# Designing a nanobody against an HPr domain-containing protein

The target is a bacterial HPr domain-containing protein: MTRPSTENDYAERMVEIRHEEGLHMRPAMQFVDCANNFESQISVQKDTQIVDAKSIMQVTMLAATRGTILKCTARGRDAREAVETLAKILEEGIPPDKGQEKSKEKGPKPP

The starting nanobody, numbered sequentially along its chain: EVQLVESGGGVVQPGGSLRLSCVASRIPLRLLIIAWYRQTPGNQRDWLATILTSGNVVYADSVKGRFTVSRDNAKNTVYLQMNSLRPEDTALYYCRDLFRGYWGQGTLVTVSS

In silico complex, binder last:
Amino acid sequence: MTRPSTENDYAERMVEIRHEEGLHMRPAMQFVDCANNFESQISVQKDTQIVDAKSIMQVTMLAATRGTILKCTARGRDAREAVETLAKILEEGIPPDKGQEKSKEKGPKPP
Amino acid sequence: EVQLVESGGGVVQPGGSLRLSCVASRIPLRLLIIAWYRQTPGNQRDWLATILTSGNVVYADSVKGRFTVSRDNAKNTVYLQMNSLRPEDTALYYCRDLFRGYWGQGTLVTVSS
Repeated sequence: MTRPSTENDYAERMVEIRHEEGLHMRPAMQFVDCANNFESQISVQKDTQIVDAKSIMQVTMLAATRGTILKCTARGRDAREAVETLAKILEEGIPPDKGQEKSKEKGPKPP
Repeated sequence: EVQLVESGGGVVQPGGSLRLSCVASRIPLRLLIIAWYRQTPGNQRDWLATILTSGNVVYADSVKGRFTVSRDNAKNTVYLQMNSLRPEDTALYYCRDLFRGYWGQGTLVTVSS
């Protein structure tokens, strides 16, 4: 009958930003939008600066660029899901409306 | 605005396999992050796996080795392949768009003798 509670689950993961655009305003907005769909408390740390992953203002203040090492942490029921997803977003980048195609011409080519 | 429709649920015997589909409309999959979840009565939804815009997949420990997520960008569809099914896999299965928080309506999987 009784299952272990996951309400206080904890997860963390170190990640390097590898996307050339870094975590400037547009990628930061997409990151924060995703973060807000998780129930867990989520933080991102750069050096000694720790910010709330759900706050666009705090995330943009990190001014994280390509090559920056970040620590993503989460506590809550969906902590592992949150960390795994968000760390990958930080590492790989998110296409903006058309951002992943920035190193290529705009618009998809036929397959 | 994205819409997600799950399908492919049904009744299957223990040890069997089933493939679920999540069809997205109006937004190409390359711009979406899609996650799969399941829910049993009286419980919160459990995360199963997430496919990122890159096509890379992260899995919950509980389903590694039995479930596989893939996608077909031409059909704008994400798949959940479920193998070695057990009665405890009986649940309503959902996909979700992690950028906008939208959920599909779910598809029922019943694993029963």

All structures and binding outcomes here are a model's predictions, not experimental measurements.

## I33V

Swapping I33 for valine in the nanobody's CDR1 is predicted to improve binding. The isoleucine rests against target I89, whereas the valine, one carbon smaller, only grazes target T85. In the framework, binder W47 picks up target E84, and binder Q44 loses its hydrogen bond to target R77. The valine itself contributes little contact, so perhaps the smaller side chain lets its neighbours settle better. This variant becomes the incumbent, the design to beat.

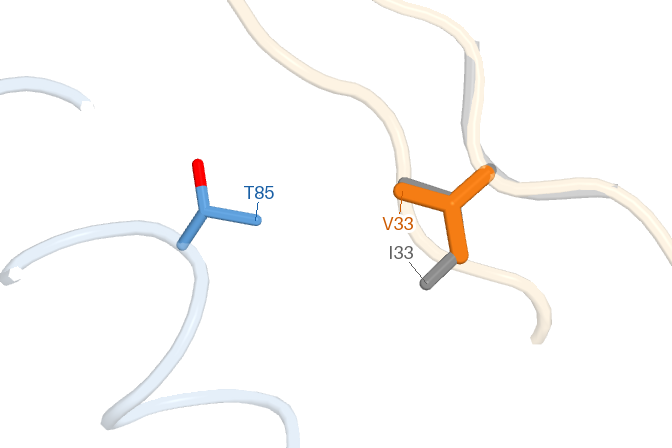
I33V near target T85, with the old binder overlaid on the new pose, the old side chain gray, the new one orange and target residues blue. Here and below, any dashes link polar atoms that lie close in one sampled model; the text follows the consensus of the predictions, so the two can differ.

## N56T/F99V

This pair is expected to help. In CDR2, threonine keeps the asparagine's hydrogen bond to target E92 and adds contact with target K88. In CDR3, valine gives up the phenylalanine's packing against target Q30, C34 and I94, but the backbone hydrogen bond to target N37 survives.

The nanobody resettles: its L31 meets target P95, its V33 reaches target I94, and its Q44 bonds to target R77 again, although its W47 leaves target E84. Either swap could be responsible for the gain, and both pass into the new incumbent.

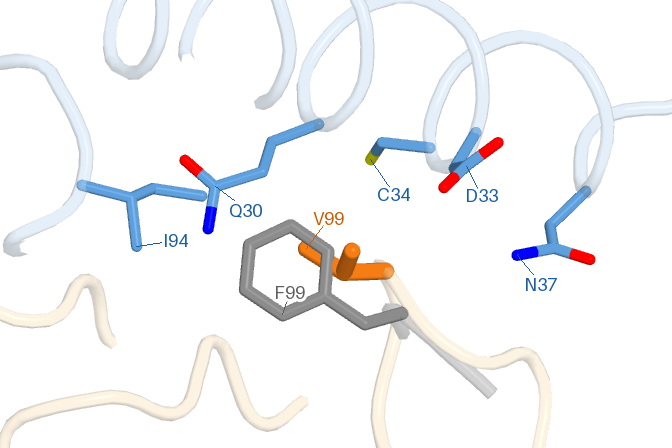
F99V with target Q30, D33, C34, N37 and I94.

## S54N/R96H

By the model, S54N/R96H is much less likely to bind. In the incumbent, binder S54 hydrogen-bonds to target E92, and binder R96 to the backbone of target N37. The variant cannot be placed reliably, so there are no new contacts to compare. Histidine may lack the reach of arginine, but the asparagine could also be at fault.

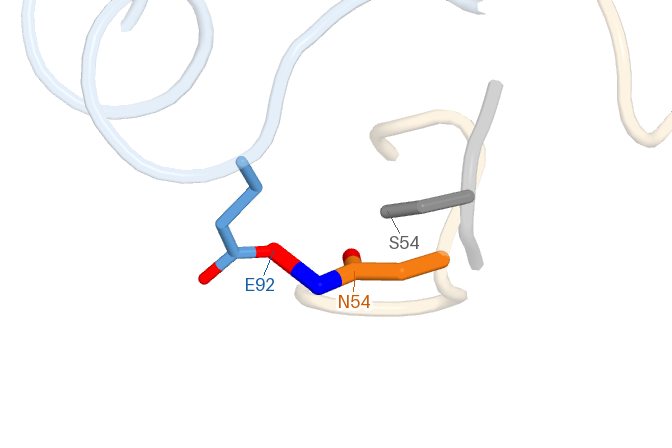
S54N beside target E92.

## T56I/V99T

These swaps are predicted to impair binding severely. Isoleucine at binder position 56 still touches target E92 but has no hydroxyl to bond with it, and the contact with target K88 goes. Binder T99 retains the backbone bond to target N37. As the nanobody moves, its L31, V33 and Q44 lose their contacts with target P95, I94 and R77, respectively. The missing hydroxyl is a plausible cause, though the swaps cannot be separated.

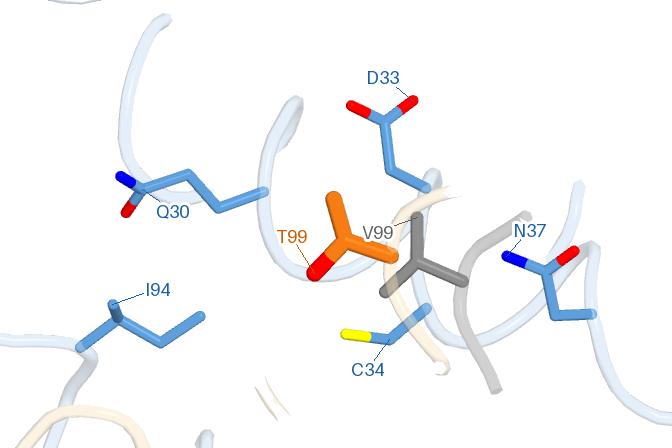
V99T with target Q30, D33, C34, N37 and I94.

## T56H/R96S

T56H/R96S is expected to hurt badly. Binder H56 stays against target K88 but makes no hydrogen bond to target E92. Serine, far shorter than the arginine at position 96, finds no lasting partner. Binder V99 also loses its bond to target N37, and binder V58 parts from target K88. Both CDR2 and CDR3 thus give up polar anchors, which probably explains the drop.

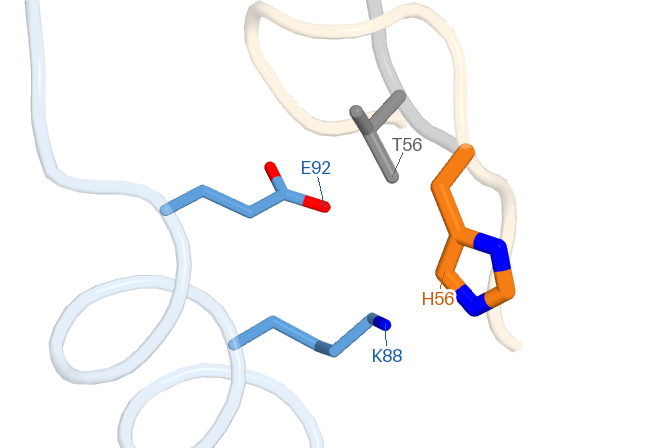
T56H beside target K88 and E92.

## R30E/V99F

The model makes this variant far less likely to bind. Binder position 30 only brushes target P95 with either charge. The restored F99 keeps the backbone bond to target N37 and spreads over target Q30, C34, I89 and I94. Meanwhile, binder V33 loses target I94, binder L98 loses target T85, and a salt bridge from binder D61 to target R80 breaks. The ring may win its contacts at the expense of other residues, or the charge reversal may be costly.

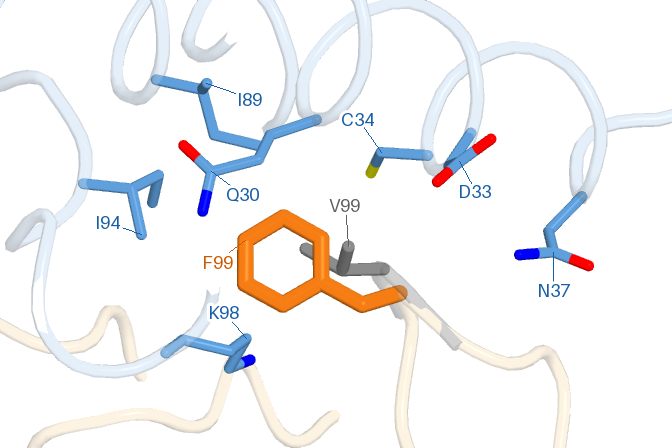
V99F among target Q30, C34, N37, I89 and I94.

## V33I/R100F

A large loss of binding is predicted for V33I/R100F. Back at binder position 33, isoleucine trades the valine's contact with target I94 for glancing ones with target C34 and I89. Binder R100 skims target N37 and D97, and phenylalanine skims only N37. The nanobody slides, taking its L31 and T53 off target P95 and breaking the bond from its R45 backbone to target R77. This fits the earlier preference for valine, but removing the arginine may matter too.

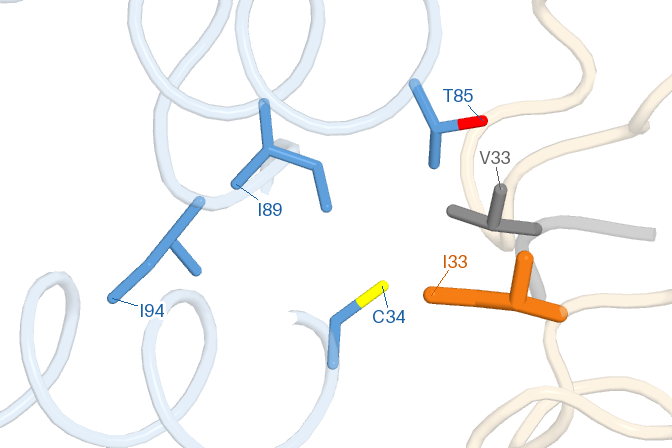
V33I with target C34, T85, I89 and I94.

## V33F/S54A

Together, these swaps are expected to do serious harm. The model finds no convincing arrangement for the complex. Alanine cannot make the hydrogen bond from binder S54 to target E92, and phenylalanine puts a large ring where binder V33 meets target I94. Crowding at position 33 would agree with both isoleucine comparisons, although it remains an inference.

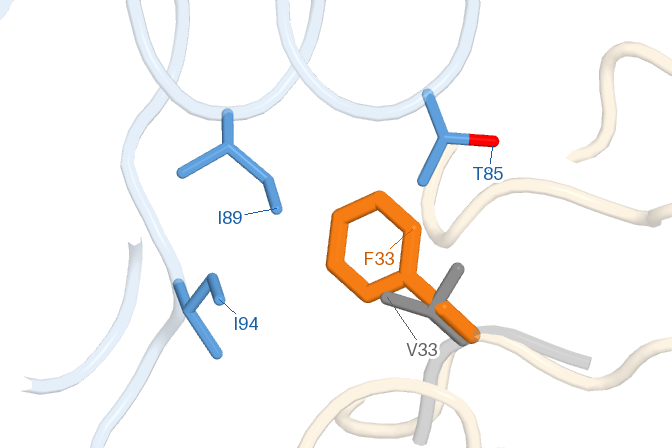
V33F with target T85, I89 and I94.

## T53H/R96L

T53H/R96L is predicted to impair binding heavily. Histidine keeps binder T53's contacts with target I94 and P95 and adds a hydrogen bond to the backbone of target G93, while binder L52 gains target I89. Leucine, however, cannot reproduce binder R96's bond to the backbone of target N37 and makes no consistent contact. Binder Q44 also lets go of target R77, and binder V58 of target K88. Suspicion falls on position 96, since histidine and serine there also accompany large predicted losses.

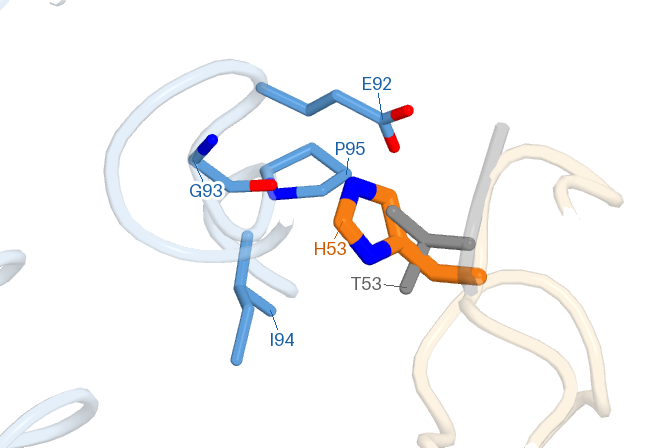
T53H with target E92, G93, I94 and P95.

## L98D

With L98D alone, the nanobody is much less likely to bind, by the model. The leucine lies against target T85 while its backbone bonds to target N37; with aspartate, no dependable placement emerges. A short, charged side chain probably suits this spot poorly, as it would have to shed water near target F38 and the acidic E81.

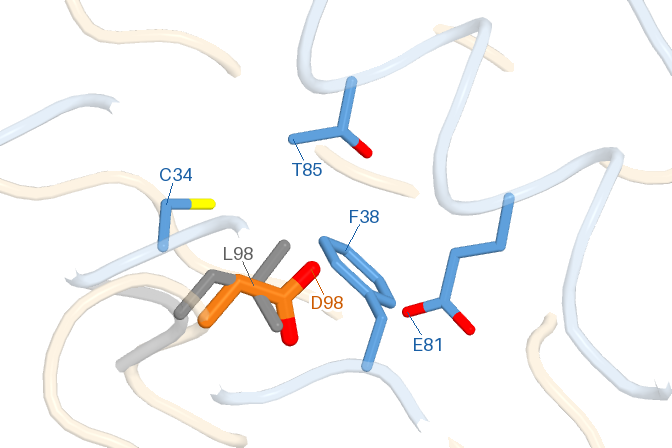
L98D overlaid on the earlier design's pose, with target C34, F38, E81 and T85.

## T56Y/L98Q

The pair is expected to hurt considerably. Binder Q98 keeps the backbone bond to target N37 and exchanges the leucine's contact with target T85 for a hydrogen bond to target E81. Binder Y56 hardly reaches target E92, losing both the threonine's bond to it and the contact with target K88. The nanobody repositions, separating its V33 from target I94 and its D61 from target R80. The new hydrogen bond apparently cannot pay for these losses.

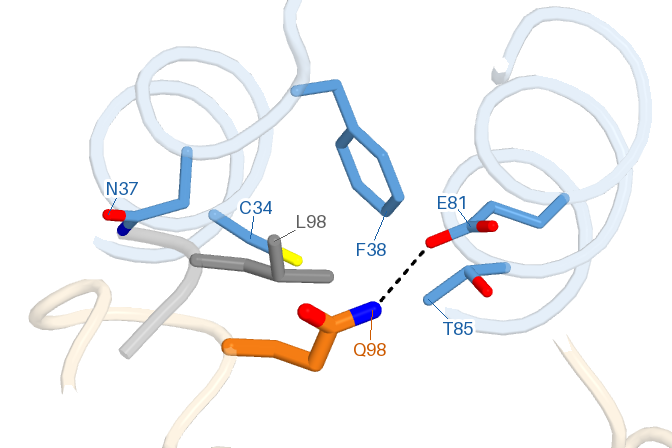
L98Q with target C34, N37, F38, E81 and T85.

## T53V/L98Y

Predicted binding falls steeply with T53V/L98Y. The nanobody docks in another way altogether. Its residue 53 leaves target I94 and P95 for C34 and N37. Its residue 98 leaves target N37 and T85 to lie against K88 and P95 and bond to the backbone of G93. The two loops have roughly traded places, perhaps because tyrosine is too bulky for the leucine's site.

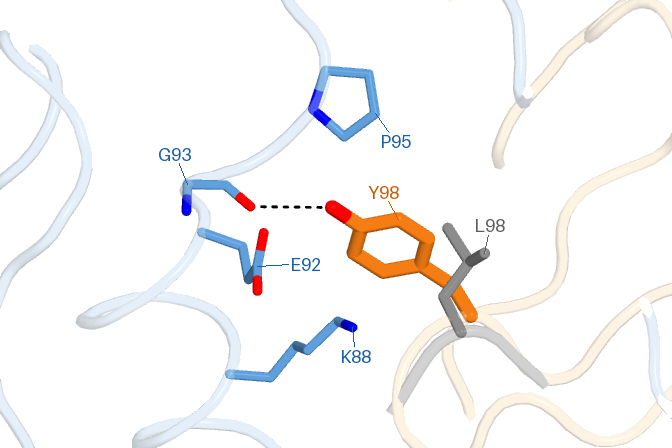
L98Y with target K88, E92, G93 and P95, the old binder overlaid on the new pose.

## L31N/L52W

This variant is far less likely to bind, according to the model. In the incumbent, binder L31 contacts target P95 and D97, and binder L52 lies along target K88. The new complex is too uncertain to read. Asparagine offers proline a poorer nonpolar partner, and tryptophan may overfill the space beside the lysine; either could account for the result.

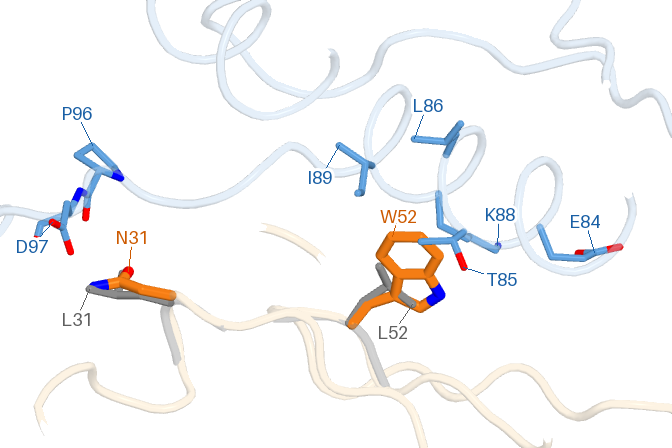
L31N/L52W overlaid on the earlier design's pose, with target E84, T85, K88, I89, P96 and D97.

## T53Y/S54F

T53Y/S54F is predicted to improve binding. Binder Y53 keeps the threonine's contacts with target I94 and P95 and reaches a hydrogen bond with target Q30. Binder F54 gives up the serine's bond to target E92 and instead lies across E92, I94 and P95. That bond is therefore dispensable here, plausibly because flat rings cover the isoleucine and proline so well.

With a change in seating, binder W47 regains target E84 and binder L98 meets target F38. Binder L31 loses target D97, binder V33 loses target I94, and the binder's R45 backbone releases target R77. The swaps share the credit and give the new incumbent.

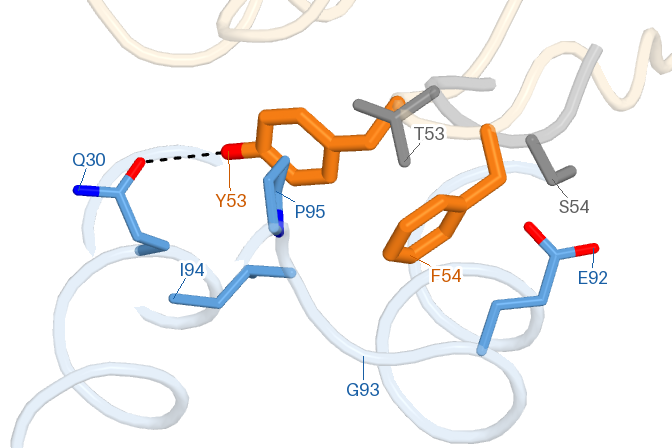
T53Y/S54F with target Q30, E92, G93, I94 and P95.

## R30E/Y53I

R30E/Y53I is expected to hurt a great deal. Binder I53 holds on to target P95 but loses the tyrosine's contact with target I94 and its bond to target Q30. Binder W47 leaves target E84, and binder T56 and V58 both leave target K88. Position 30 again only grazes target P95. Losing the tyrosine is a natural explanation, but R30E now appears in two poor variants and may contribute.

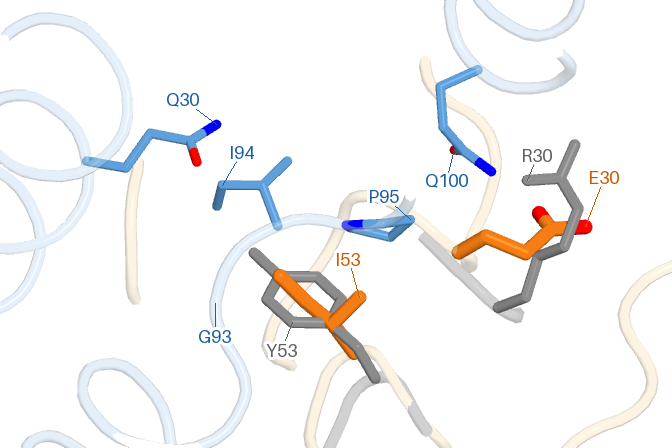
R30E/Y53I with target Q30, G93, I94, P95 and Q100.

## R100A

On its own, R100A is predicted to impair binding sharply. Binder R100 makes only a slight contact with target N37, yet without it the model cannot settle on a complex. The contacts do not explain this. The arginine might support the shape of CDR3 or supply useful positive charge.

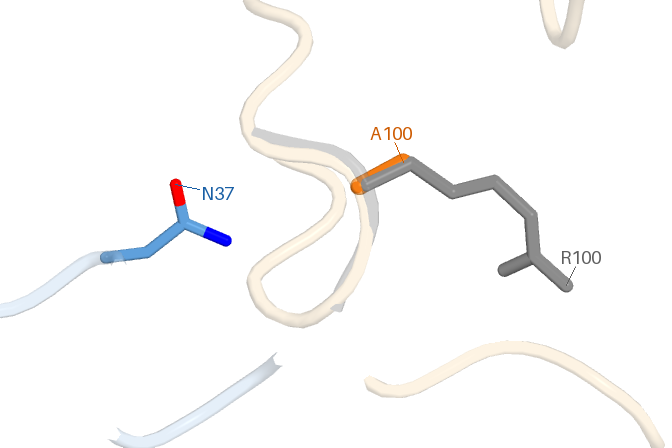
R100A overlaid on the earlier design's pose, beside target N37.

## What the target wants

The best design carries I33V/T53Y/S54F/N56T/F99V. It is predicted to bind far better than the starting nanobody, with a confidently modelled interface.

Its sequence: EVQLVESGGGVVQPGGSLRLSCVASRIPLRLLVIAWYRQTPGNQRDWLATILYFGTVVYADSVKGRFTVSRDNAKNTVYLQMNSLRPEDTALYYCRDLVRGYWGQGTLVTVSS

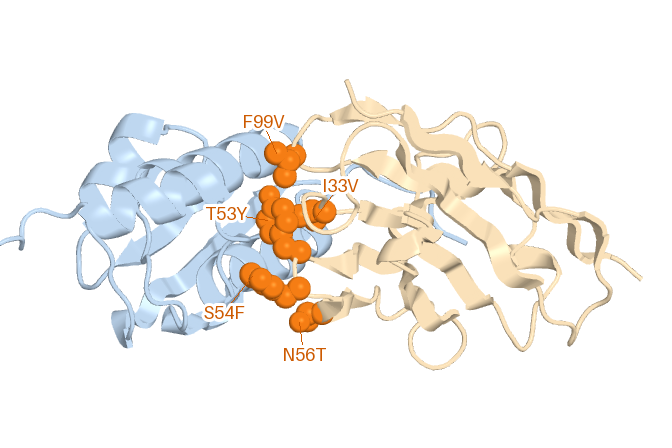
The whole final complex, with the target pale blue, the binder pale orange and the side chains that differ from the start as orange spheres.

The predictions favor nonpolar cover for the target's I94–P95 loop, supplied by aromatic rings at binder positions 53 and 54 and leucine at 31, with the tyrosine also bonding to target Q30. Along the neighbouring helix, they favor a small hydrogen-bonding residue, threonine, at binder position 56 for target E92, and the aliphatic L52 and V58 against target K88. The framework takes part too: binder Y37 bonds to target E81, binder W47 covers target E81 and E84, and binder Q44 bonds to target R77.

Target N37 anchors CDR3 through the binder's R96 side chain and the backbone at positions 98 and 99. Here the model prefers a long hydrogen-bond donor at 96, leucine at 98 near target F38, and compact valine at 99.

The predictions argue against more bulk at binder position 33, aspartate at 98 and trimming R100 to alanine, each supported by a single swap. Paired swaps also warn, less firmly, against replacing binder R96 or T56, enlarging L52, making L31 polar or reversing the charge at R30.